The target is a cytochrome b5 heme-binding domain-containing protein from the green alga Ostreococcus, and the chain used here may be only one domain of it. Proteins of the cytochrome b5 family are best known for carrying electrons by means of a bound heme. The binder is a nanobody, a single antibody domain of 122 residues that meets its target mainly through three loops, CDR1, CDR2 and CDR3. Whatever is called a binding effect below is a computational prediction, and the structures are models too; nothing was measured.

Target sequence: MATRDGDGDAATTFTPATLRALVERSNGALCAFACDGVVFDATLGKDFYGVGGPYAALNGRDATRALATMKINVSDADEALGARGLTEEELKTLGEWRAKFESKYPRLGTFERRGEGN

Starting binder sequence: QVQLQESGGGSVQAGGSLKLSCAASGRGIRVLFIGWFRQAPGQDREFVATINEDGSPYYADSVKGRFTISRDNAKNTGYLQMNSLKPEDTAVYYCAAIARNLYASGGIEDYWGQGTQVTVSS

Folding the sequences together gives this model.
Amino acid sequence: MATRDGDGDAATTFTPATLRALVERSNGALCAFACDGVVFDATLGKDFYGVGGPYAALNGRDATRALATMKINVSDADEALGARGLTEEELKTLGEWRAKFESKYPRLGTFERRGEGN
Amino acid sequence: QVQLQESGGGSVQAGGSLKLSCAASGRGIRVLFIGWFRQAPGQDREFVATINEDGSPYYADSVKGRFTISRDNAKNTGYLQMNSLKPEDTAVYYCAAIARNLYASGGIEDYWGQGTQVTVSS
């Protein structure tokens, strides 16, 4: 399921810090978040994901767990779990979110946690 | 074919109350999230309140303690009780929802209502 978004052949790998920095540097122009290991540019959905939207708190973050559990945000500790320990129903929900984003939004890269303790 | 219909808007004096409703019509849907946004003239649309399927509510700081969001899952309807209204609450209020289609292929989609006017006079 690799995608190319104009970054050449190598996928850009985001960490929690670099994803947050990317969104912060945009000064509200970019809505981007990670879902199930993929970073999406959701700016076309800014009514939901941008400043003032119900999911605005996910901007610049790993949204995997919030989306899988159908919450607008989760604690930093829960966010750090990503998809670990999700139920079968929650994993199905995550897959549905992932499919929606794949059909609507460009990929910016992949997401990995490094240097634990952010 | 899912539609969100807001109702309950209108005019009220400062200090008054209004209750907004947002009914999601359509068969074979499971409403996962219902929320309210508002837009005053010359301003960006802003978040007001949202309630998850499990009943967990979230509020913008500007409305905490005055507004209460609730939902009736059997009717696919969300409610926003607005108390102690102020002139600065004057805006068009939009319902928004995220829902799962229960058809075999499934899917999560987002929906917006057409908006209802709330006017609070001093």
């Amino acid at each position: 399921m690799a995608t190319r978004d104009g970054d050449g052949d190598a996928a850009t790998t985001f960490t929690p810090a670099t994803l947050r920095a990317l969104v912060e540097r945009s000064n509200g122009a970019l809505c981007a978040f990670a879902c199930d290991g993929v970073v999406f540019d959701a700016t076309l959905g800014k009514d939901f994901y941008g400043v003032g939207g119900p999911y605005a708190a996910l901007n610049g973050r790993d949204a995997t767990r919030a989306l899988a559990t159908m919450k607008i945000n989760v604690s930093d500790a829960d966010e750090a779990l990503g998809a670990r320990g999700l139920t079968e129903e929650e994993l199905k929900t995550l897959g549905e979110w992932r499919a929606k984003f794949e059909s609507k939004y460009p990929r910016l890269g992949t997401f990995e946690r490094r240097g634990e303790g952010n | 074919q899912v539609q969100l219909q807001e109702s309950g808007g209108g005019s009220v004096q400062a200090g008054g109350s209004l209750k907004l409703s947002c009914a999601a019509s359509g068969r074979g849907i499971r409403v996962l999230f219902i929320g309210w946004f508002r837009q005053a003239p010359g301003q960006d649309r802003e978040f007001v309140a949202t309630i998850n399927e499990d009943g967990s509510p979230y509020y913008a700081d500007s409305v905490k303690g005055r507004f209460t969001i609730s939902r009736d899952n059997a009717k696919n309807t969300g409610y926003l009780q607005m108390n102690s209204l102020k002139p600065e609450d004057t805006a068009v209020y939009y319902c928004a929802a995220i829902a799962r289609n229960l058809y075999a292929s499934g899917g999560i989609e987002d929906y917006w209502g057409q908006g209802t006017q709330v006017t609070v006079s001093s």

Residues are numbered sequentially along each chain, not by an antibody scheme. The target's site combined helix residues (Asp47, Phe48, Glu89, Thr93, Glu96, Trp97, Lys100) with loop residues (Val51 to Tyr55 and Met70 to Asn73). It was therefore a mixed surface: greasy and aromatic in places, with acids and lysines among them. In the starting model, the binder's Phe33 packed on Pro54 and Ile72, its Arg30 and Arg100 formed salt bridges with Glu89 and Glu96, and its CDR3 lay against Phe48 and Trp97. Each step below altered the best design so far, called the parent.

Variant Asn52→Gln with Asp110→Val, scored against the target: no real change in predicted affinity, so the parent stayed. The binder's Asn52, in CDR2, had hydrogen-bonded to the backbone of the target's Met70; the longer Gln52 only grazed Met70, Lys71 and Ile72. Asp110, in CDR3, had packed on Phe48 and formed salt bridges with Lys100 and Lys104. Val110 kept the Phe48 contact but had no charge to offer the lysines. The binder's Glu109 gained a salt bridge with Lys100, which may have made up for part of that.

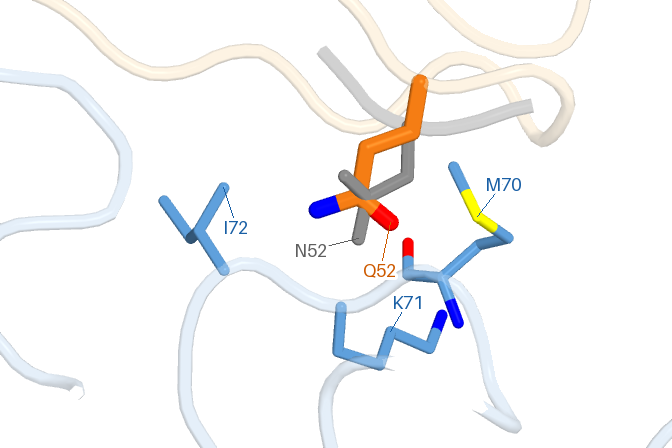
Close-up of Asn52→Gln, with the old side chain in gray, the new one in orange and the target's Met70, Lys71 and Ile72 in blue. The close-ups each come from a single predicted structure, whose polar contacts are dashed; some don't hold up in repeat predictions, and the text doesn't count them.

Consider Tyr58→Asp, Ala96→Glu and Ile108→Leu. Relative to the parent, the predicted affinity was lowered, and the swaps were dropped. All three positions kept their partners: residue 58 on the target's Ile72, 96 on Phe48, and 108 on Glu96 and Trp97. The losses were elsewhere in the binder, where Leu32 let go of Met70, Phe33 of Pro54 and Ile98 of Phe48. Two new acidic side chains may have suited these greasy surroundings poorly, but the three swaps cannot be told apart.

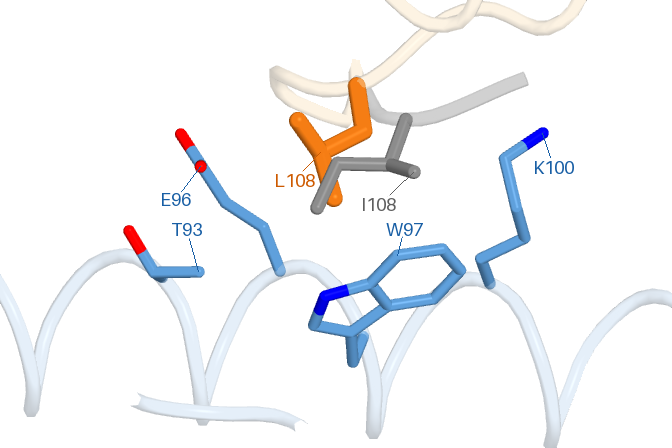
Close-up of Ile108→Leu near the target's Thr93, Glu96, Trp97 and Lys100.

Tagged Asp54→Asn and Glu109→Ala; the binder was predicted to bind the target about as before, and the parent stayed. Asp54, in CDR2, had no steady contact with the target, and neither did Asn54. Glu109, in CDR3, had a salt bridge with the target's Lys104, which Ala109 could not make. Pro54 of the target exchanged one binder ring for another, losing Phe33 and gaining Tyr58. The salt bridge to Lys104 was probably worth little.

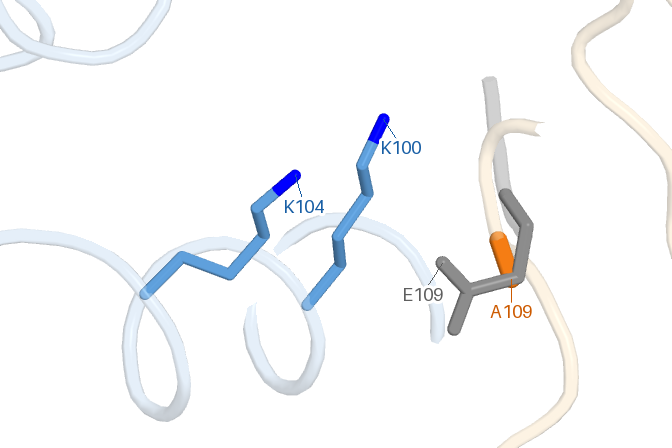
Close-up of Glu109→Ala near the target's Lys100 and Lys104.

Variant Phe33→Ser with Tyr111→Lys, scored against the target: a large predicted loss in affinity, and the parent stayed. Phe33, in CDR1, had packed on the target's Pro54 and Ile72, while Tyr111, in CDR3, had touched nothing steadily. With both swaps in place, the model could no longer settle on how the binder sits, so there were no new contacts to read. Serine is small and polar and cannot replace an aromatic ring against greasy neighbors, which is a likely reason, though the share due to Lys111 is unknown.

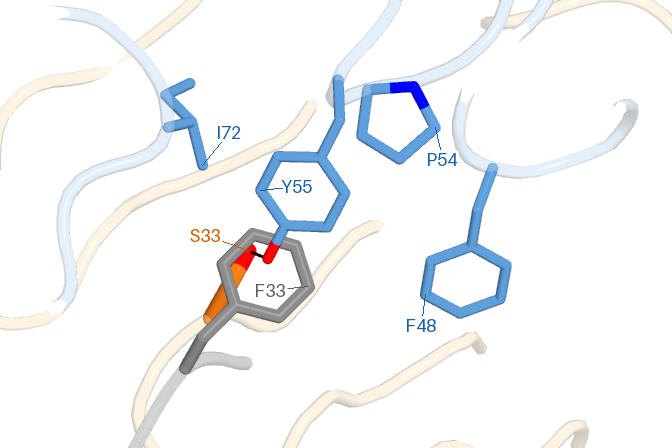
Close-up of Phe33→Ser near the target's Phe48, Pro54, Tyr55 and Ile72.

Consider Asn101→Leu and Ser105→Gly. Relative to the parent, the predicted affinity was raised, and the pair became the new parent. Both residues lie in CDR3, and neither had a steady contact with the target before or after. The contacts therefore do not explain the gain, nor do they show which swap mattered.

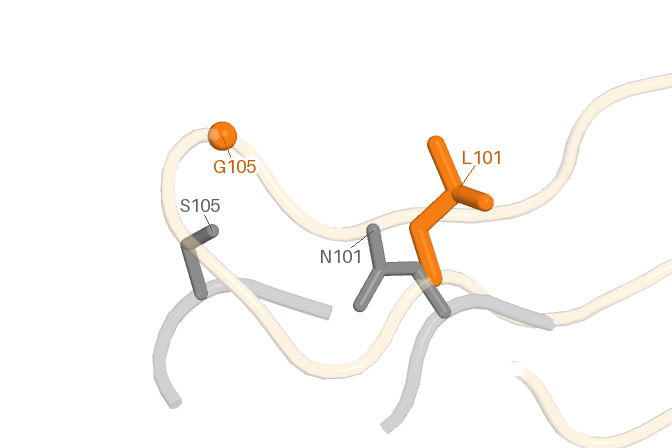
Close-up of Asn101→Leu and Ser105→Gly, with no target residue close enough to be drawn.

Tagged Ile98→Leu and Ile108→Gln; the binder was predicted to bind the target about as before, and the parent stayed. Ile98 had packed on the target's Phe48, Tyr55 and Trp97, whereas Leu98 packed on Met70 and Trp97. Ile108 had packed on Glu96 and Trp97; Gln108 kept Trp97, packed on Lys100 and hydrogen-bonded to it. Around them, the binder's Phe33 gained Met70, Leu32 lost it, and Asp110 gained packing and a hydrogen bond with Tyr55. Contacts were traded rather than simply lost, which fits an even result.

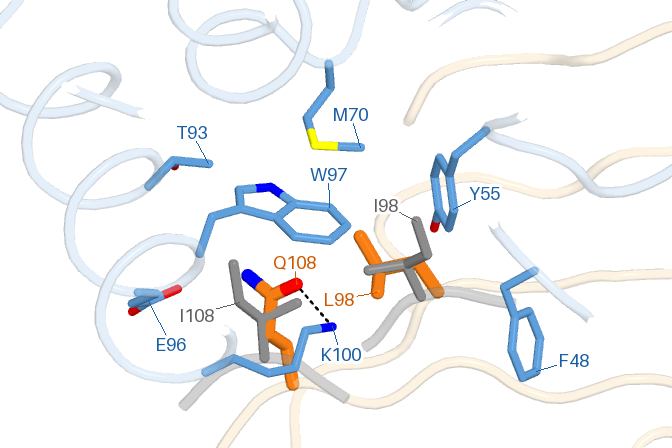
Close-up of Ile98→Leu and Ile108→Gln near the target's Phe48, Tyr55, Met70, Thr93, Glu96, Trp97 and Lys100.

Variant Ile98→Asp with Asp110→Ile, scored against the target: a large predicted loss in affinity, and the parent stayed. Ile98 had packed among the target's Phe48, Tyr55 and Trp97, while Asp110 had packed on Phe48 and formed a salt bridge with Lys100. The model found no dependable placement for the changed binder. A charged Asp98 among three aromatic rings is a plausible cause, but the two swaps were never separated.

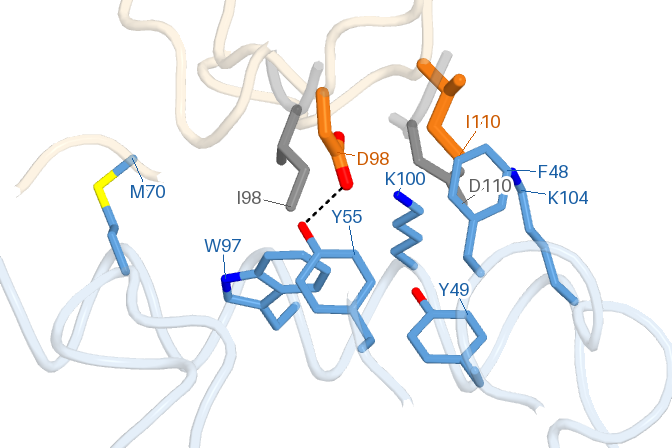
Close-up of Ile98→Asp and Asp110→Ile near the target's Phe48, Tyr55, Met70, Trp97 and Lys100.

Consider Thr50→Asn, Ala97→Pro and Arg100→Phe. Relative to the parent, the predicted affinity was lowered by a wide margin, and the parent stayed. Thr50 had only grazed the target's Ile72, and Ala97 only Phe48. Arg100, in CDR3, had packed on Glu96 and formed a salt bridge with it. Again the modelled pose was not trustworthy, so the new contacts are unknown. Phenylalanine has no positive charge to answer Glu96, which may be part of the loss; the other two swaps may also have contributed.

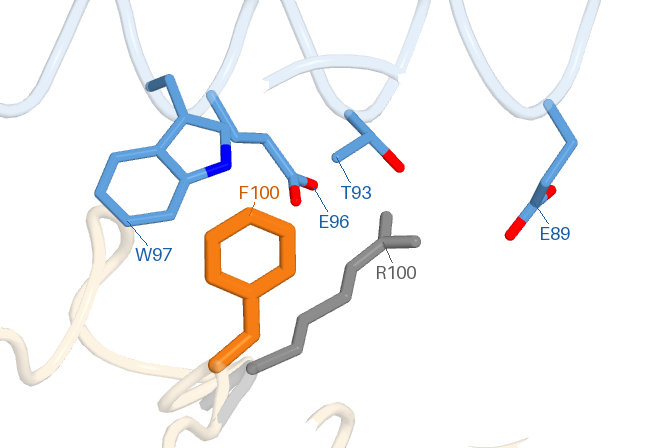
Close-up of Arg100→Phe, laid onto the earlier design's pose, near the target's Glu89, Thr93, Glu96 and Trp97.

Tagged Ile98→Pro, Ala99→Val and Gly107→Lys; the binder was predicted to bind the target far more readily, and it became the new parent. Ile98 had packed on the target's Phe48, Tyr55 and Trp97, but Pro98 packed only on Met70. Positions 99 and 107 had no steady contact either way. Elsewhere in the binder, Phe33 gained Tyr55 and Met70 and Asn52 gained Lys71, while Ile108 lost Glu96 and Trp112 lost Asp47. Such a mixed exchange does not account for so large a gain, and no single swap can claim it.

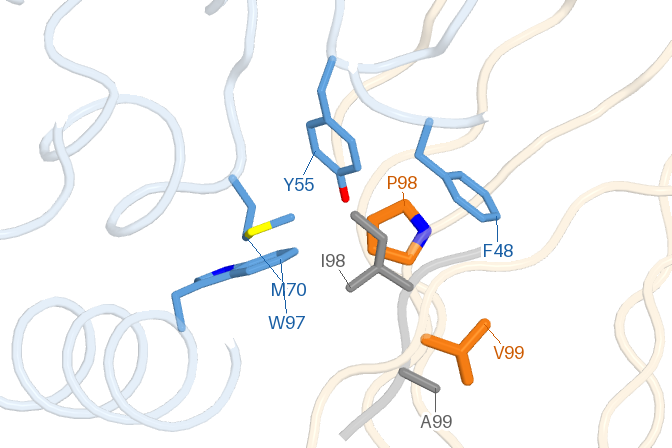
Close-up of Ile98→Pro and Ala99→Val near the target's Phe48, Tyr55, Met70 and Trp97.

Variant Gly105→His with Asp110→Trp and Tyr111→Leu, scored against the target: a large predicted loss in affinity, and the parent stayed. Residue 105 grazed the target's Glu96 before and after. Asp110 had packed on Phe48 and Tyr55, hydrogen-bonded to Tyr55 and formed a salt bridge with Lys100. Trp110 kept the packing and added Trp97, but lost both polar links. Tyr111 had grazed Phe48; Leu111 held nothing steadily. The binder's Arg45 lost a hydrogen bond to the backbone of Asp47, Asp54 lost a salt bridge with Lys71, and Ala96 lost Pro54, while Thr50 gained Ile72. The bulk of Trp110 may have disturbed its surroundings.

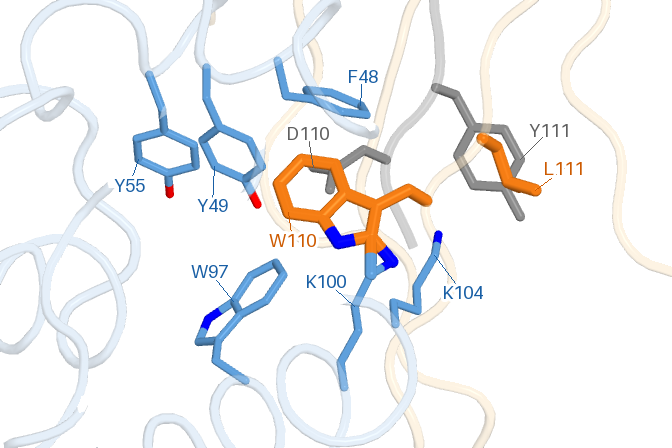
Close-up of Asp110→Trp and Tyr111→Leu near the target's Phe48, Tyr55, Trp97 and Lys100.

Consider Arg30→Ala, Thr50→Asn and Arg100→Trp. Relative to the parent, the predicted affinity was lowered by a wide margin, and the parent stayed. Arg30, in CDR1, had a salt bridge with the target's Glu89; Ala30 had no steady contact. Asn50 turned a glancing touch on Asn73 into a hydrogen bond. Arg100 had hydrogen-bonded to Thr93 and paired with Glu96, whereas Trp100 packed on Lys92, Thr93 and Glu96. The binder's Pro98 gained Tyr55 and Trp97, and Ile108 gained Glu96 but lost its backbone hydrogen bond to Lys100. Losing two positive charges that faced acids probably outweighed the new packing.

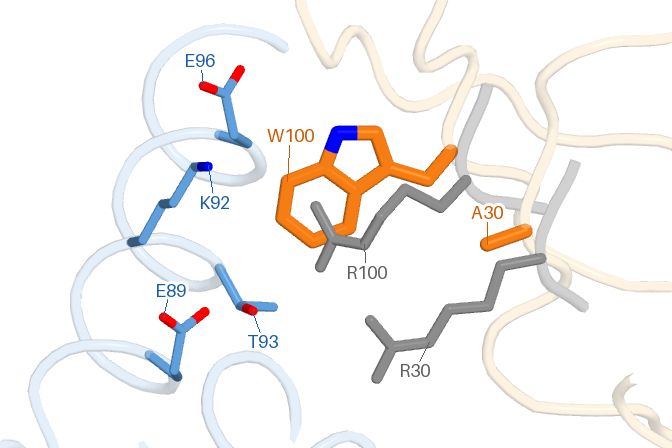
Close-up of Arg100→Trp and Arg30→Ala near the target's Glu89, Lys92, Thr93 and Glu96.

Tagged Phe33→Trp and Ile108→Tyr; the binder was predicted to bind the target far less readily, and the parent stayed. Phe33 had packed on the target's Pro54, Tyr55, Met70 and Ile72. Ile108 had packed on Trp97, with its backbone hydrogen-bonded to Lys100. No reliable pose emerged for the pair. Both new side chains are larger than the old, so crowding is a reasonable guess, at one position or both.

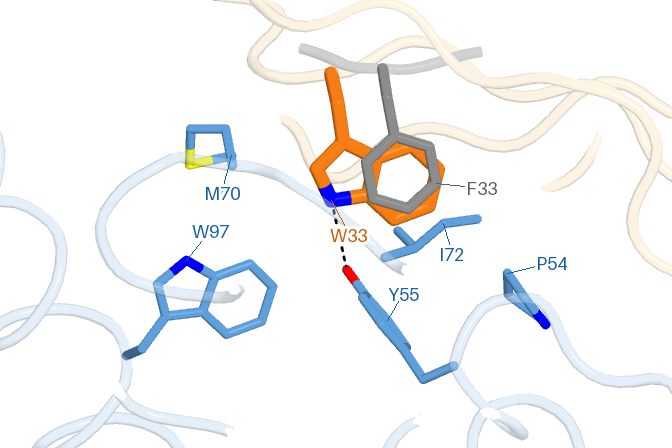
Close-up of Phe33→Trp near the target's Pro54, Tyr55, Met70, Ile72 and Trp97.

Variant Asp54→Tyr with Tyr58→Phe and Tyr111→Glu, scored against the target: a large predicted loss in affinity, and the parent stayed. In this parent, Asp54 had a salt bridge with the target's Lys71; Tyr54 merely grazed Glu89. Residue 58 packed on Asn73 as before, and residue 111 still grazed Phe48. The binder's Arg30 lost its salt bridge with Glu89. Asn52 exchanged Lys71 for Met70 and a hydrogen bond to the backbone of Thr69, and Pro98 exchanged Met70 for Trp97. The missing negative charge at 54 is a likely contributor, though three swaps came together.

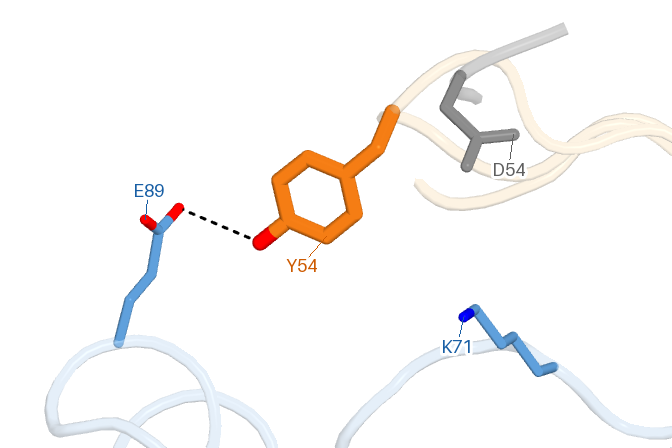
Close-up of Asp54→Tyr near the target's Lys71 and Glu89.

Consider Asp54→Gly. Relative to the parent, the predicted affinity was lowered by a wide margin, and the parent stayed. This swap was made alone, so the loss is its own. Gly54 has no side chain to pair with the target's Lys71. The binder's Asn52 also lost Lys71, Ala96 lost Pro54, and Pro98 moved from Met70 to Trp97, while Ile108 gained Glu96. Losing the charge pair is the simplest explanation. Asn54 had cost nothing earlier, but in that parent Asp54 had no steady contact to lose.

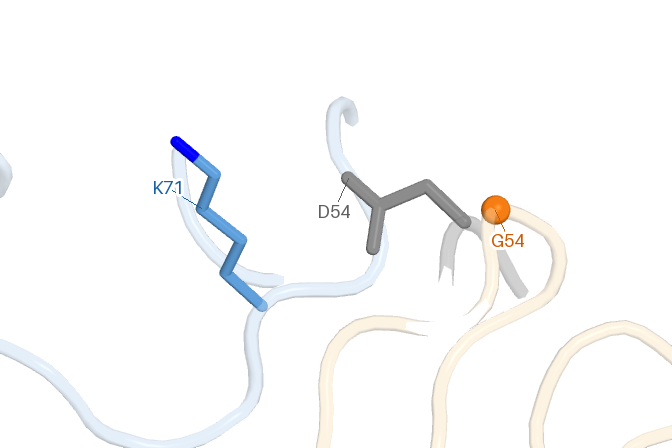
Close-up of Asp54→Gly near the target's Lys71.

Tagged Asp110→Thr; the binder was predicted to bind the target more readily, and it became the new parent. Thr110 kept the packing on the target's Phe48 and Tyr55 and the hydrogen bond to Tyr55, giving up only the salt bridge with Lys100. The binder's Asn52 gained a hydrogen bond to the backbone of Ile72, and Ile108 moved from Trp97 to Met70. A small, uncharged, polar side chain seems to suit this spot, where the charge was apparently not earning its place.

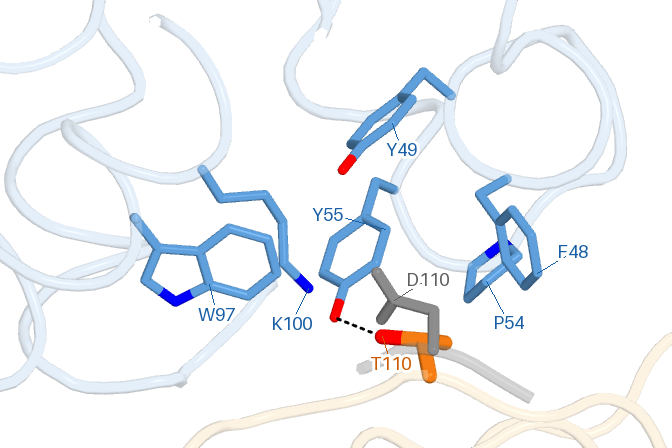
Close-up of Asp110→Thr near the target's Phe48, Pro54, Tyr55, Trp97 and Lys100.

Variant Arg30→Ile with Tyr103→Gly and Thr110→Asp, scored against the target: a loss in predicted affinity, and the parent stayed. Ile30 could not form the salt bridge that Arg30 had made with the target's Glu89. Residue 103 had no steady contact either way. Asp110 regained its salt bridge with Lys100 while keeping its contacts with Phe48 and Tyr55. Elsewhere in the binder, Phe37 lost Gly52, Asn52 lost its hydrogen bond to the backbone of Ile72, and Ile108 moved from Met70 back to Trp97. The lost charge at position 30 may have mattered, but the swaps were not separated.

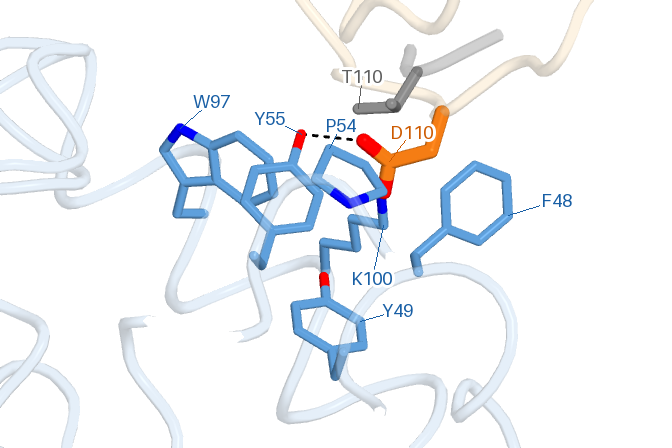
Close-up of Thr110→Asp near the target's Phe48, Pro54, Tyr55, Trp97 and Lys100.

The best design overall was therefore the parent that carried Asp110→Thr along with Ile98→Pro, Ala99→Val, Asn101→Leu, Ser105→Gly and Gly107→Lys. It was predicted to bind far better than the starting binder.

Best binder sequence: QVQLQESGGGSVQAGGSLKLSCAASGRGIRVLFIGWFRQAPGQDREFVATINEDGSPYYADSVKGRFTISRDNAKNTGYLQMNSLKPEDTAVYYCAAPVRLLYAGGKIETYWGQGTQVTVSS

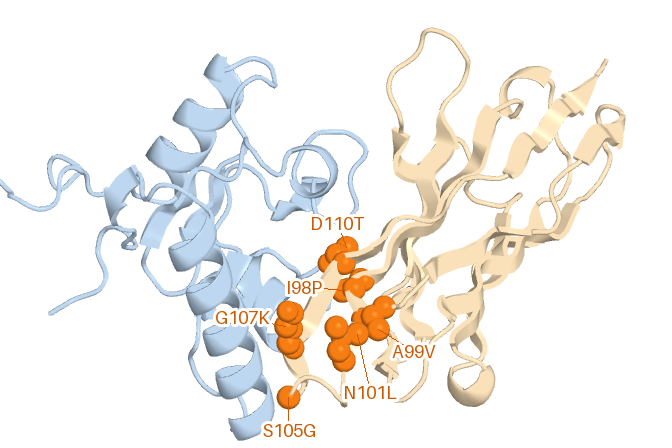
The whole final complex, with the target in pale blue, the binder in pale orange and the side chains that differ from the start as orange spheres.

For this target, the predictions favor a binder that matches charges at the edges and fits the greasy surface closely. Position 54 offers the clearest lesson: once Asp54 pairs with the target's Lys71, it should stay acidic, since glycine alone cost a great deal. Arginine is favored at 30 and 100, facing Glu89 and Glu96; every replacement there came with a loss, though always among other swaps. Position 33 calls for phenylalanine against Pro54, Tyr55, Met70 and Ile72, as both serine and tryptophan appeared in much weaker designs, again in company. Position 110 favors a small polar side chain such as threonine, touching Phe48 and Tyr55; a salt bridge to Lys100 is not needed, and tryptophan is best avoided. At 98, proline came with the largest gain and aspartate with a large loss, but neither was tested alone. At 108, isoleucine held up, glutamine was tolerated alongside Leu98, and tyrosine is a risk. Finally, CDR3 residues that never touch the target can still accompany gains, and for those the contacts offer no explanation.